# Side-chain recognition between a helical minibinder and a YfiR family protein

The target was a YfiR family protein from Aliivibrio fischeri, possibly a single domain of it. All structures and outcomes described here were computed rather than measured, and may be mistaken.

Target sequence: MKAVYLFRFAFLTSWGEFAPSNKQFNFCSELDLDVSNTLQALITKKPTQANYIPYSSVKDLEREACHVIYISTQDPSIINTFKISQPHALLIGDGQPFITAGGMIAFIKVNNRIKPLISLHNIKPTELSLRSQLLSVSEIATNEESL

Starting binder, 65 residues: MSKKGKIERLLRILNTGSILDKLVNYYEAKARKQEAEDPGNKKLIDFYKGMAQKYIEMLKELAKQ

Computed backbone of the complex, before any changes:
Amino acid sequence: MKAVYLFRFAFLTSWGEFAPSNKQFNFCSELDLDVSNTLQALITKKPTQANYIPYSSVKDLEREACHVIYISTQDPSIINTFKISQPHALLIGDGQPFITAGGMIAFIKVNNRIKPLISLHNIKPTELSLRSQLLSVSEIATNEESL
Amino acid sequence: MSKKGKIERLLRILNTGSILDKLVNYYEAKARKQEAEDPGNKKLIDFYKGMAQKYIEMLKELAKQ
Repeated sequence: MKAVYLFRFAFLTSWGEFAPSNKQFNFCSELDLDVSNTLQALITKKPTQANYIPYSSVKDLEREACHVIYISTQDPSIINTFKISQPHALLIGDGQPFITAGGMIAFIKVNNRIKPLISLHNIKPTELSLRSQLLSVSEIATNEESL
Repeated sequence: MSKKGKIERLLRILNTGSILDKLVNYYEAKARKQEAEDPGNKKLIDFYKGMAQKYIEMLKELAKQ
């Protein structure tokens, strides 16, 4: 389910001037994770809508314009490095500590189901906004839960 | 379930969600356009908003899978 959400986040975001000119979203995801392998498999079935871009570190992305970035760490210094290099990307991770560290959307588990936790505070500097469809299936973090 | 069967199930969920997302977008846009052009026609405005909400409820059901 995480990979399905990651794919849909691109299409449930209002990108404004940061939308891809070729209508293909760049999905940047950390190598050798189950979520990343699943996302790659979904993108293979949707090649006109998405590009899969694997990475090991933020340096691997310095010549890429990412739209959605999946990040397995909750380290605030690493998340901040992504914010500086990719200021108009959605930064996605796991657990509320990812939000506290400055992340924008985190996967949480509610009643044995994956659910997005969204920080509107942490999204605001990107100049992106999220559509009602995504908000309707998500938890919204408070400002105190955000960086 | 096999890895291939898991991917096929996830693709069906993705495709269904994408259709519902577009329907919500369509009816929300129709409601906004109607509000801008003829705000006095509240019955039609409420119809478009109700359709958008119907598809939002279907997305909530899909998220339980």

The site was largely helical. One part comprised target residues Met1, Val4, Phe7, Arg8 and Leu12, together with Thr38, Ala41, Leu42, Lys45 and Lys46. The other ran from Arg131 to Val137 and included Arg113 on a strand. The binder's first helix reached both parts, while its second met only the latter. Each candidate carried one substitution in the best design so far, called the parent, and was compared with it.

(1) When G17D was applied, predicted binding weakened sharply. Binder Gly17, in the first helix, had only grazed target Arg8, and with aspartate there the complex could not be modelled with confidence. A carboxylate might seem a natural partner for arginine, but the position may have lacked room for a side chain. The starting design remained the parent.

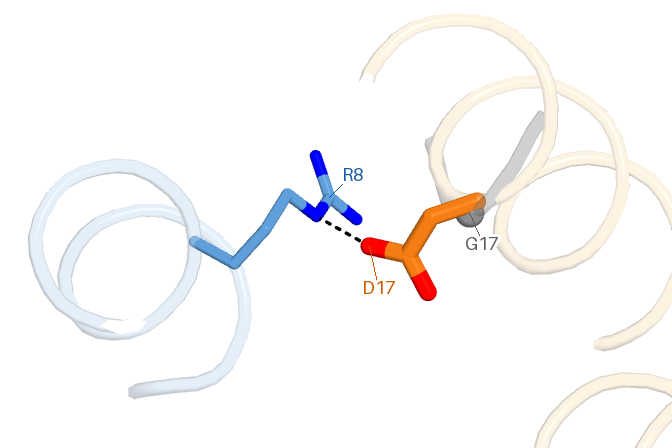
G17D beside target Arg8, with the old side chain gray, the new one orange and target residues blue, as in all the close-ups. These views use one predicted model apiece and draw its polar contacts as dashes; the text counts only contacts that most of the models share.

(2) The L59Q variant was predicted to bind less tightly than the parent and was set aside. Leu59, in the binder's second helix, had rested against target Gln133. Glutamine made no lasting contact, and the binder took up a different pose. Leucine had probably offered a nonpolar surface that an amide of similar size could not replace.

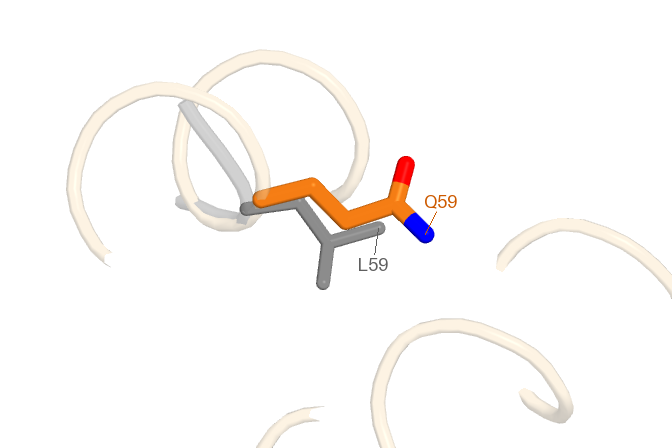
L59Q, with the old binder laid onto the new pose and no target residue near enough to draw.

(3) D21G came out behind the parent in the predictions. Asp21, in the binder's first helix, had formed a salt bridge with target Arg8, lain against Leu12 and made a backbone hydrogen bond to Gln133. Glycine kept none of these, and the pose changed. The aspartate, which was retained, appeared to tie the two parts of the site together.

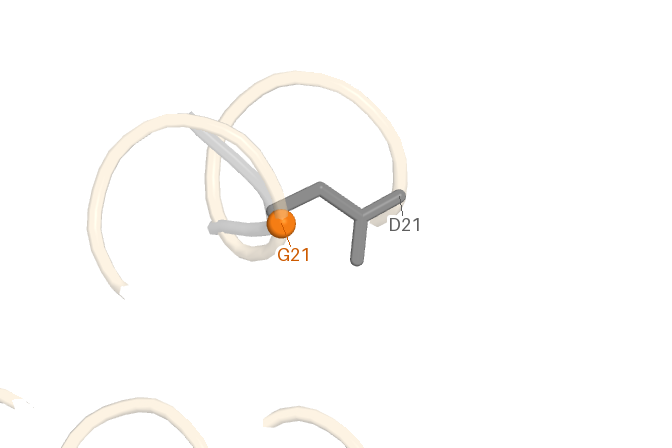
D21G, with the old binder superposed on the new pose and no target residue in drawing range.

(4) With A63R, modelled binding weakened. Binder Ala63, near the end of the second helix, had fitted against target Val137. Arginine found no stable partner, and the binder sat differently. A long, charged side chain was presumably a poor match for this small hydrophobic contact, and alanine stayed.

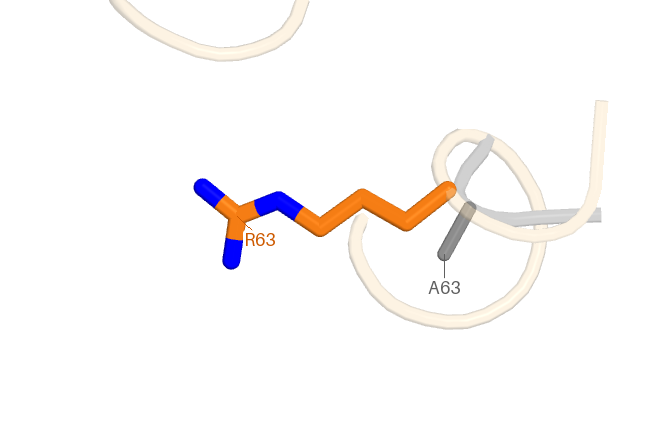
A63R, with the old binder overlaid on the new pose and no target residue close enough to show.

(5) On introducing K64S, the expected strength of binding was essentially unchanged. Binder Lys64 had both leaned on target Arg113 and made a backbone hydrogen bond to it. Serine lost the packing but preserved the bond, suggesting that the lysine side chain contributed little. With no gain, the parent was kept.

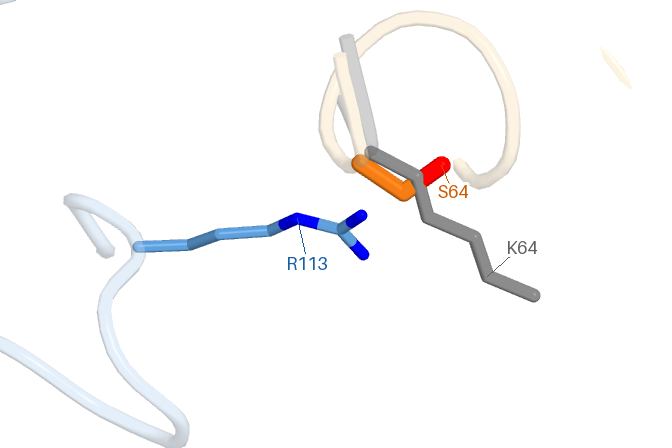
K64S next to target Arg113.

(6) The L11P variant was predicted to bind far less tightly. Binder Leu11 had nestled against target Leu42 and Lys45, whereas the proline variant gave no reliable placement. Proline lacks the amide hydrogen that a helix needs, so the substitution may have distorted the first helix as well as removing a hydrophobic contact. It was dropped.

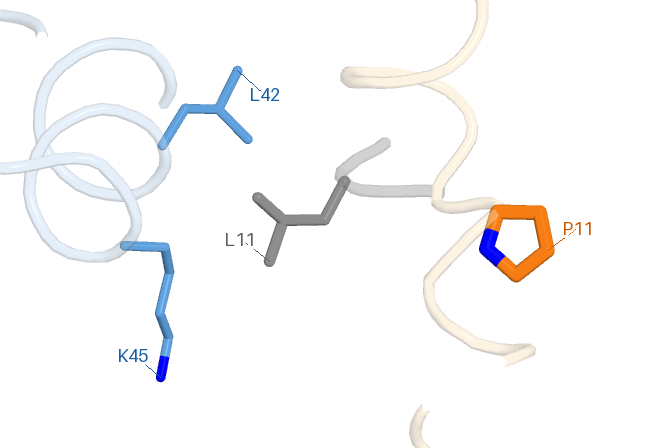
L11P laid onto the earlier design's pose, with target Leu42 and Lys45.

(7) L14G fell far behind the parent in computed binding. Leu14, in the binder's first helix, had been seated among target Val4, Phe7 and Arg8. With glycine, no dependable pose emerged. Removing the side chain probably left a hydrophobic hollow unfilled and loosened the helix, and leucine was retained.

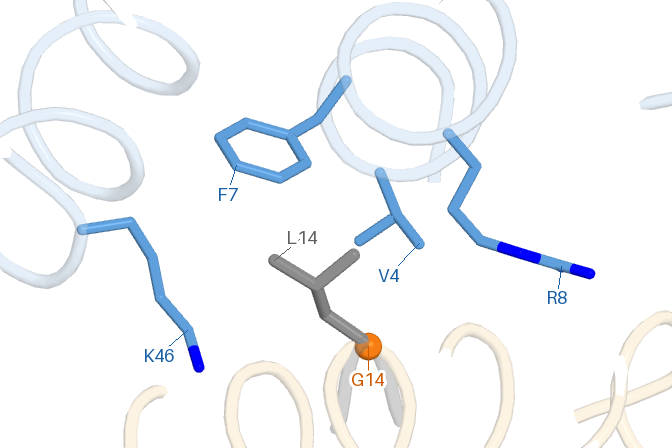
L14G placed on the earlier design's pose, with target Val4, Phe7, Arg8 and Lys46.

(8) With A52F, predicted binding improved. Ala52, in the binder's second helix, had made no persistent contact with the target, and phenylalanine only brushed target Ser132. Elsewhere, binder Ile56 came to rest against target Gln133 and Ser136, while binder Glu28 lost its hydrogen bond to Ser132. The ring may therefore have acted mainly by adjusting how its neighbours met the surface. This candidate became the parent.

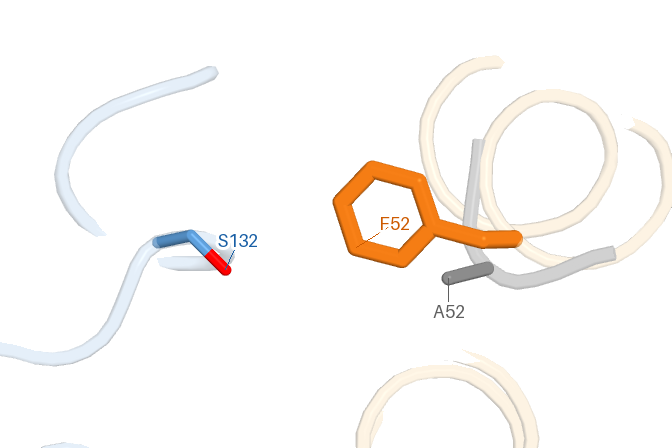
A52F near target Ser132.

(9) When N25S was added, modelled binding strengthened. Serine, like the asparagine before it in the binder's first helix, hydrogen-bonded to target Gln133. Binder Asp21 now also lay against Gln133, Glu28 recovered its bond to target Ser132, and Phe52 settled onto that serine, although Ile56 lost contact with Gln133. The shorter side chain plausibly allowed a closer approach. The new parent carried both A52F and N25S.

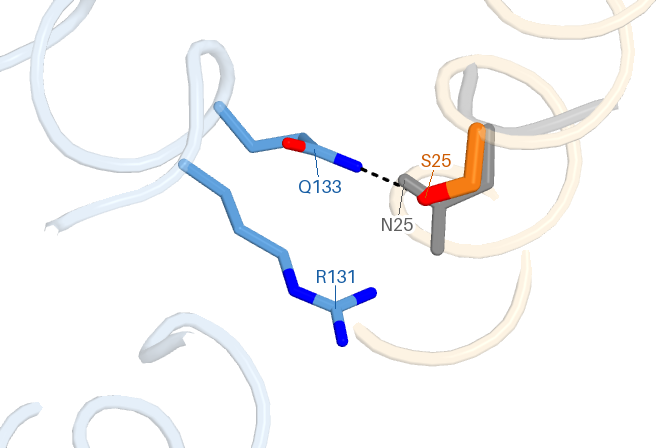
N25S with target Arg131 and Gln133.

(10) The E61K variant was predicted to bind much less tightly than this parent and was not kept. Neither residue at this position in the binder's second helix engaged the target consistently, and the only contact lost was that of binder Phe52 with target Ser132. The contacts did not explain so large a decline. Charge reversal near a site rich in arginine and lysine was one possible cause.

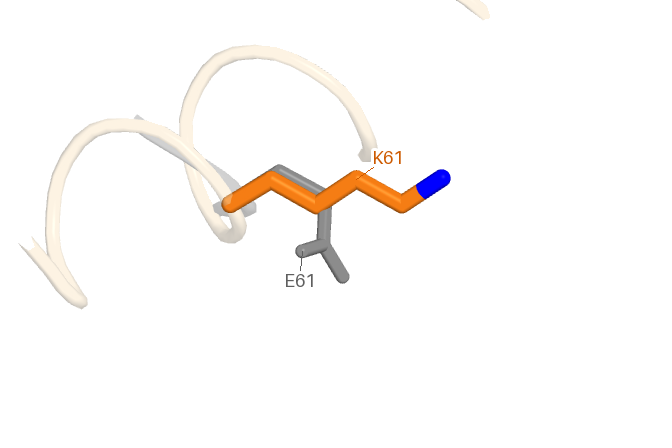
E61K, with no target residue near enough to draw.

(11) L23K came out level with the parent in the predictions. Neither leucine nor lysine at this position in the binder's first helix held any contact with the target. Added positive charge was thus not penalized everywhere. The parent stood.

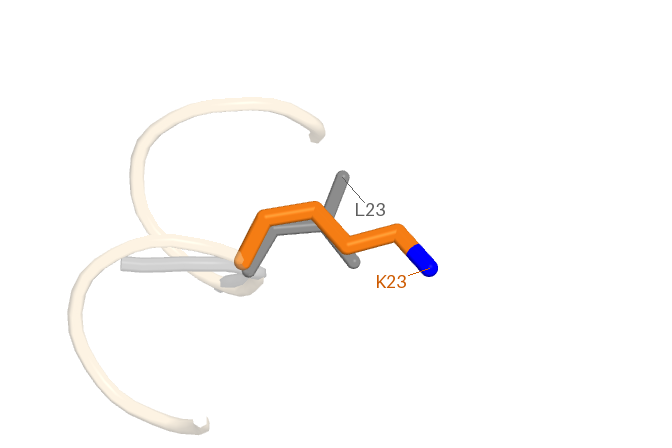
L23K, with no target residue within drawing range.

(12) With the reversion F52A, expected binding weakened. Binder Phe52 had lain against target Ser132, which alanine did not reach, and binder Ile56 also lost its contact with target Ser136. The ring thus appeared useful with either asparagine or serine at binder position 25, and it stayed.

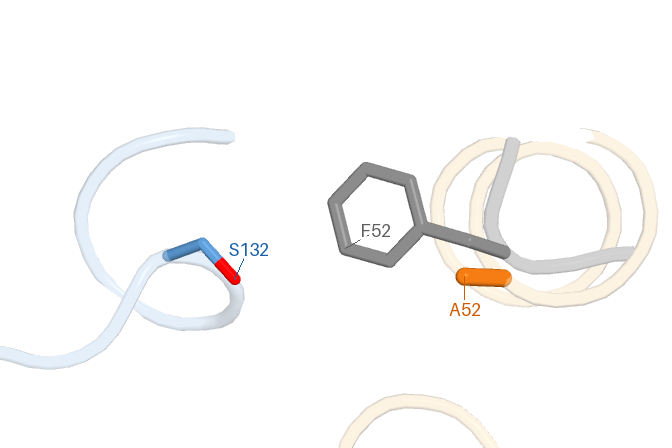
F52A beside target Ser132.

(13) When S25I was applied, predicted binding declined. Binder Ser25 had hydrogen-bonded to target Gln133, whereas isoleucine leaned on Arg131 instead. Binder Ile56 regained contact with Gln133, but Asp21 lost its packing there, as did Phe52 at target Ser132. The bulkier, branched side chain may have disturbed the local fit, and it was not adopted.

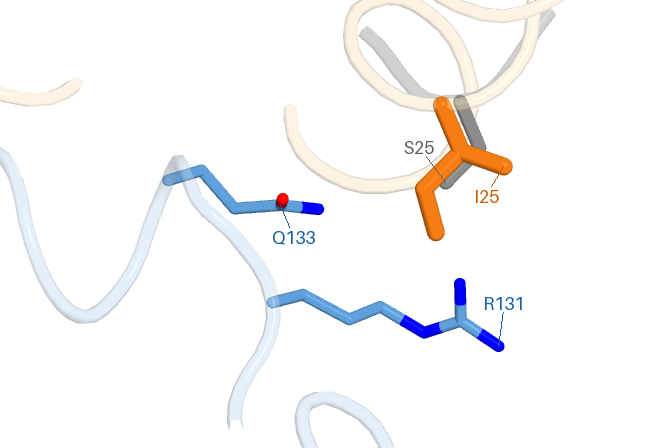
S25I with target Arg131 and Gln133.

(14) The S25A variant was predicted to bind about as tightly as the parent. Alanine gave up the hydrogen bond and made only glancing contact with target Gln133. Since serine and alanine performed alike, and both asparagine and isoleucine fared worse than serine, small size seemed to matter more at binder position 25 than hydrogen bonding. Serine was kept.

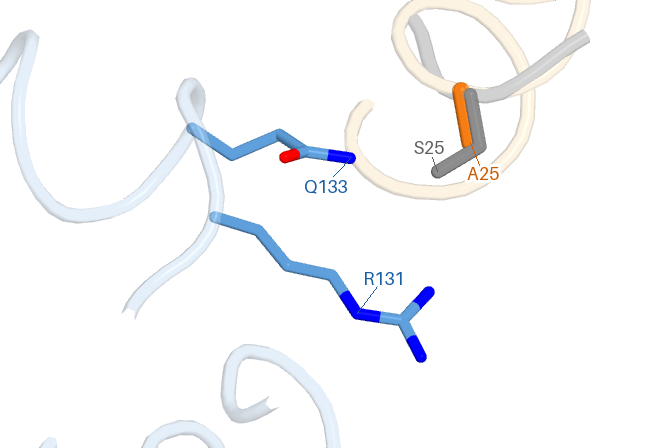
S25A alongside target Arg131 and Gln133.

(15) I56Y ranked far behind the parent in computed binding. Ile56, in the binder's second helix, had rested on target Ser136. Tyrosine kept that contact, extended onto Ser132 and hydrogen-bonded to its backbone. However, binder Glu28 and Phe52 both lost their hold on Ser132, and Asp21 its packing against target Gln133. The large ring apparently made its own contacts at the expense of its neighbours', so isoleucine remained.

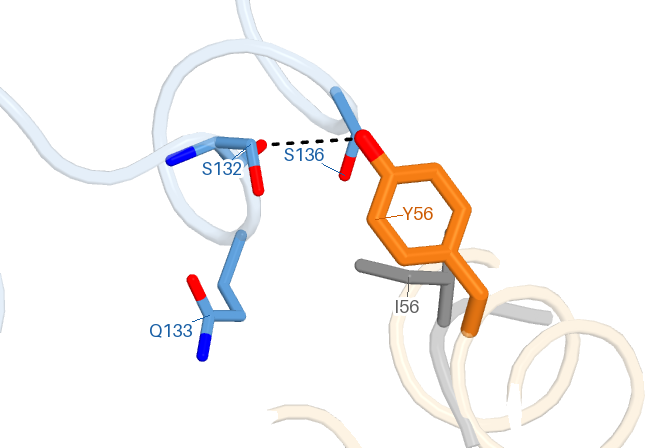
I56Y among target Ser132, Gln133 and Ser136.

(16) With D21L, predicted binding weakened greatly. Binder Asp21 had paired with target Arg8, lain against Leu12 and Gln133, and made a backbone hydrogen bond to Gln133. The leucine variant could not be placed with confidence. Both leucine and glycine lacked the carboxylate, which pointed to the salt bridge as important, and leucine's bulk may have added a further penalty. The parent was unchanged.

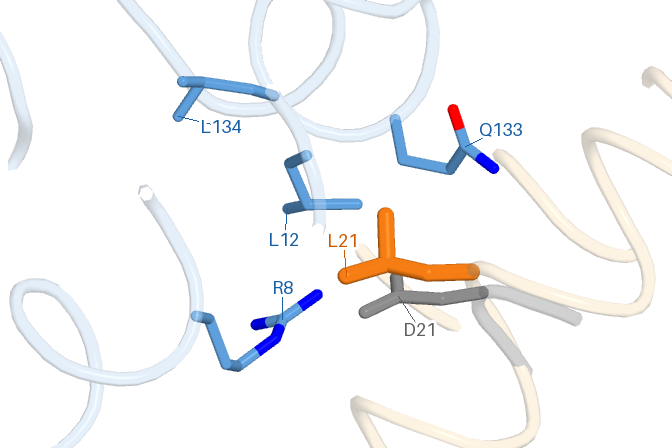
D21L laid onto the earlier design's pose, with target Arg8, Leu12, Gln133 and Leu134.

The best design overall was candidate 9, carrying N25S and A52F. It was predicted to bind far better than the starting design, and its interface was modelled with confidence.

Final binder: MSKKGKIERLLRILNTGSILDKLVSYYEAKARKQEAEDPGNKKLIDFYKGMFQKYIEMLKELAKQ

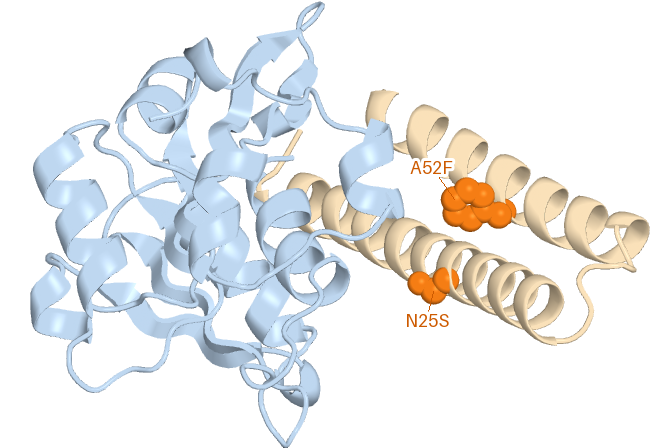
The final complex, with the target pale blue, the binder pale orange and the side chains that differed from the start shown as orange spheres.

For this target, the predictions favored a first helix with hydrophobic side chains at binder Leu11, facing target Leu42 and Lys45, and at Leu14, facing Val4, Phe7 and Arg8. Binder Ile7, Leu10 and Ile13 extended that surface but were not varied. Aspartate was preferred at binder position 21, opposite target Arg8, and glycine was preferred to aspartate at 17.

Along target Ser132 to Val137, the predictions favored a close fit: serine or alanine at binder position 25, phenylalanine at 52, isoleucine at 56, leucine at 59 and alanine at 63. Binder positions 23 and 64 each tolerated the substitution tried. The changes to avoid were proline or glycine in place of the first helix's contacting leucines, loss of the carboxylate at 21, extra bulk at 25 or 56, glutamine at 59, arginine at 63 and, for less evident reasons, lysine in place of Glu61.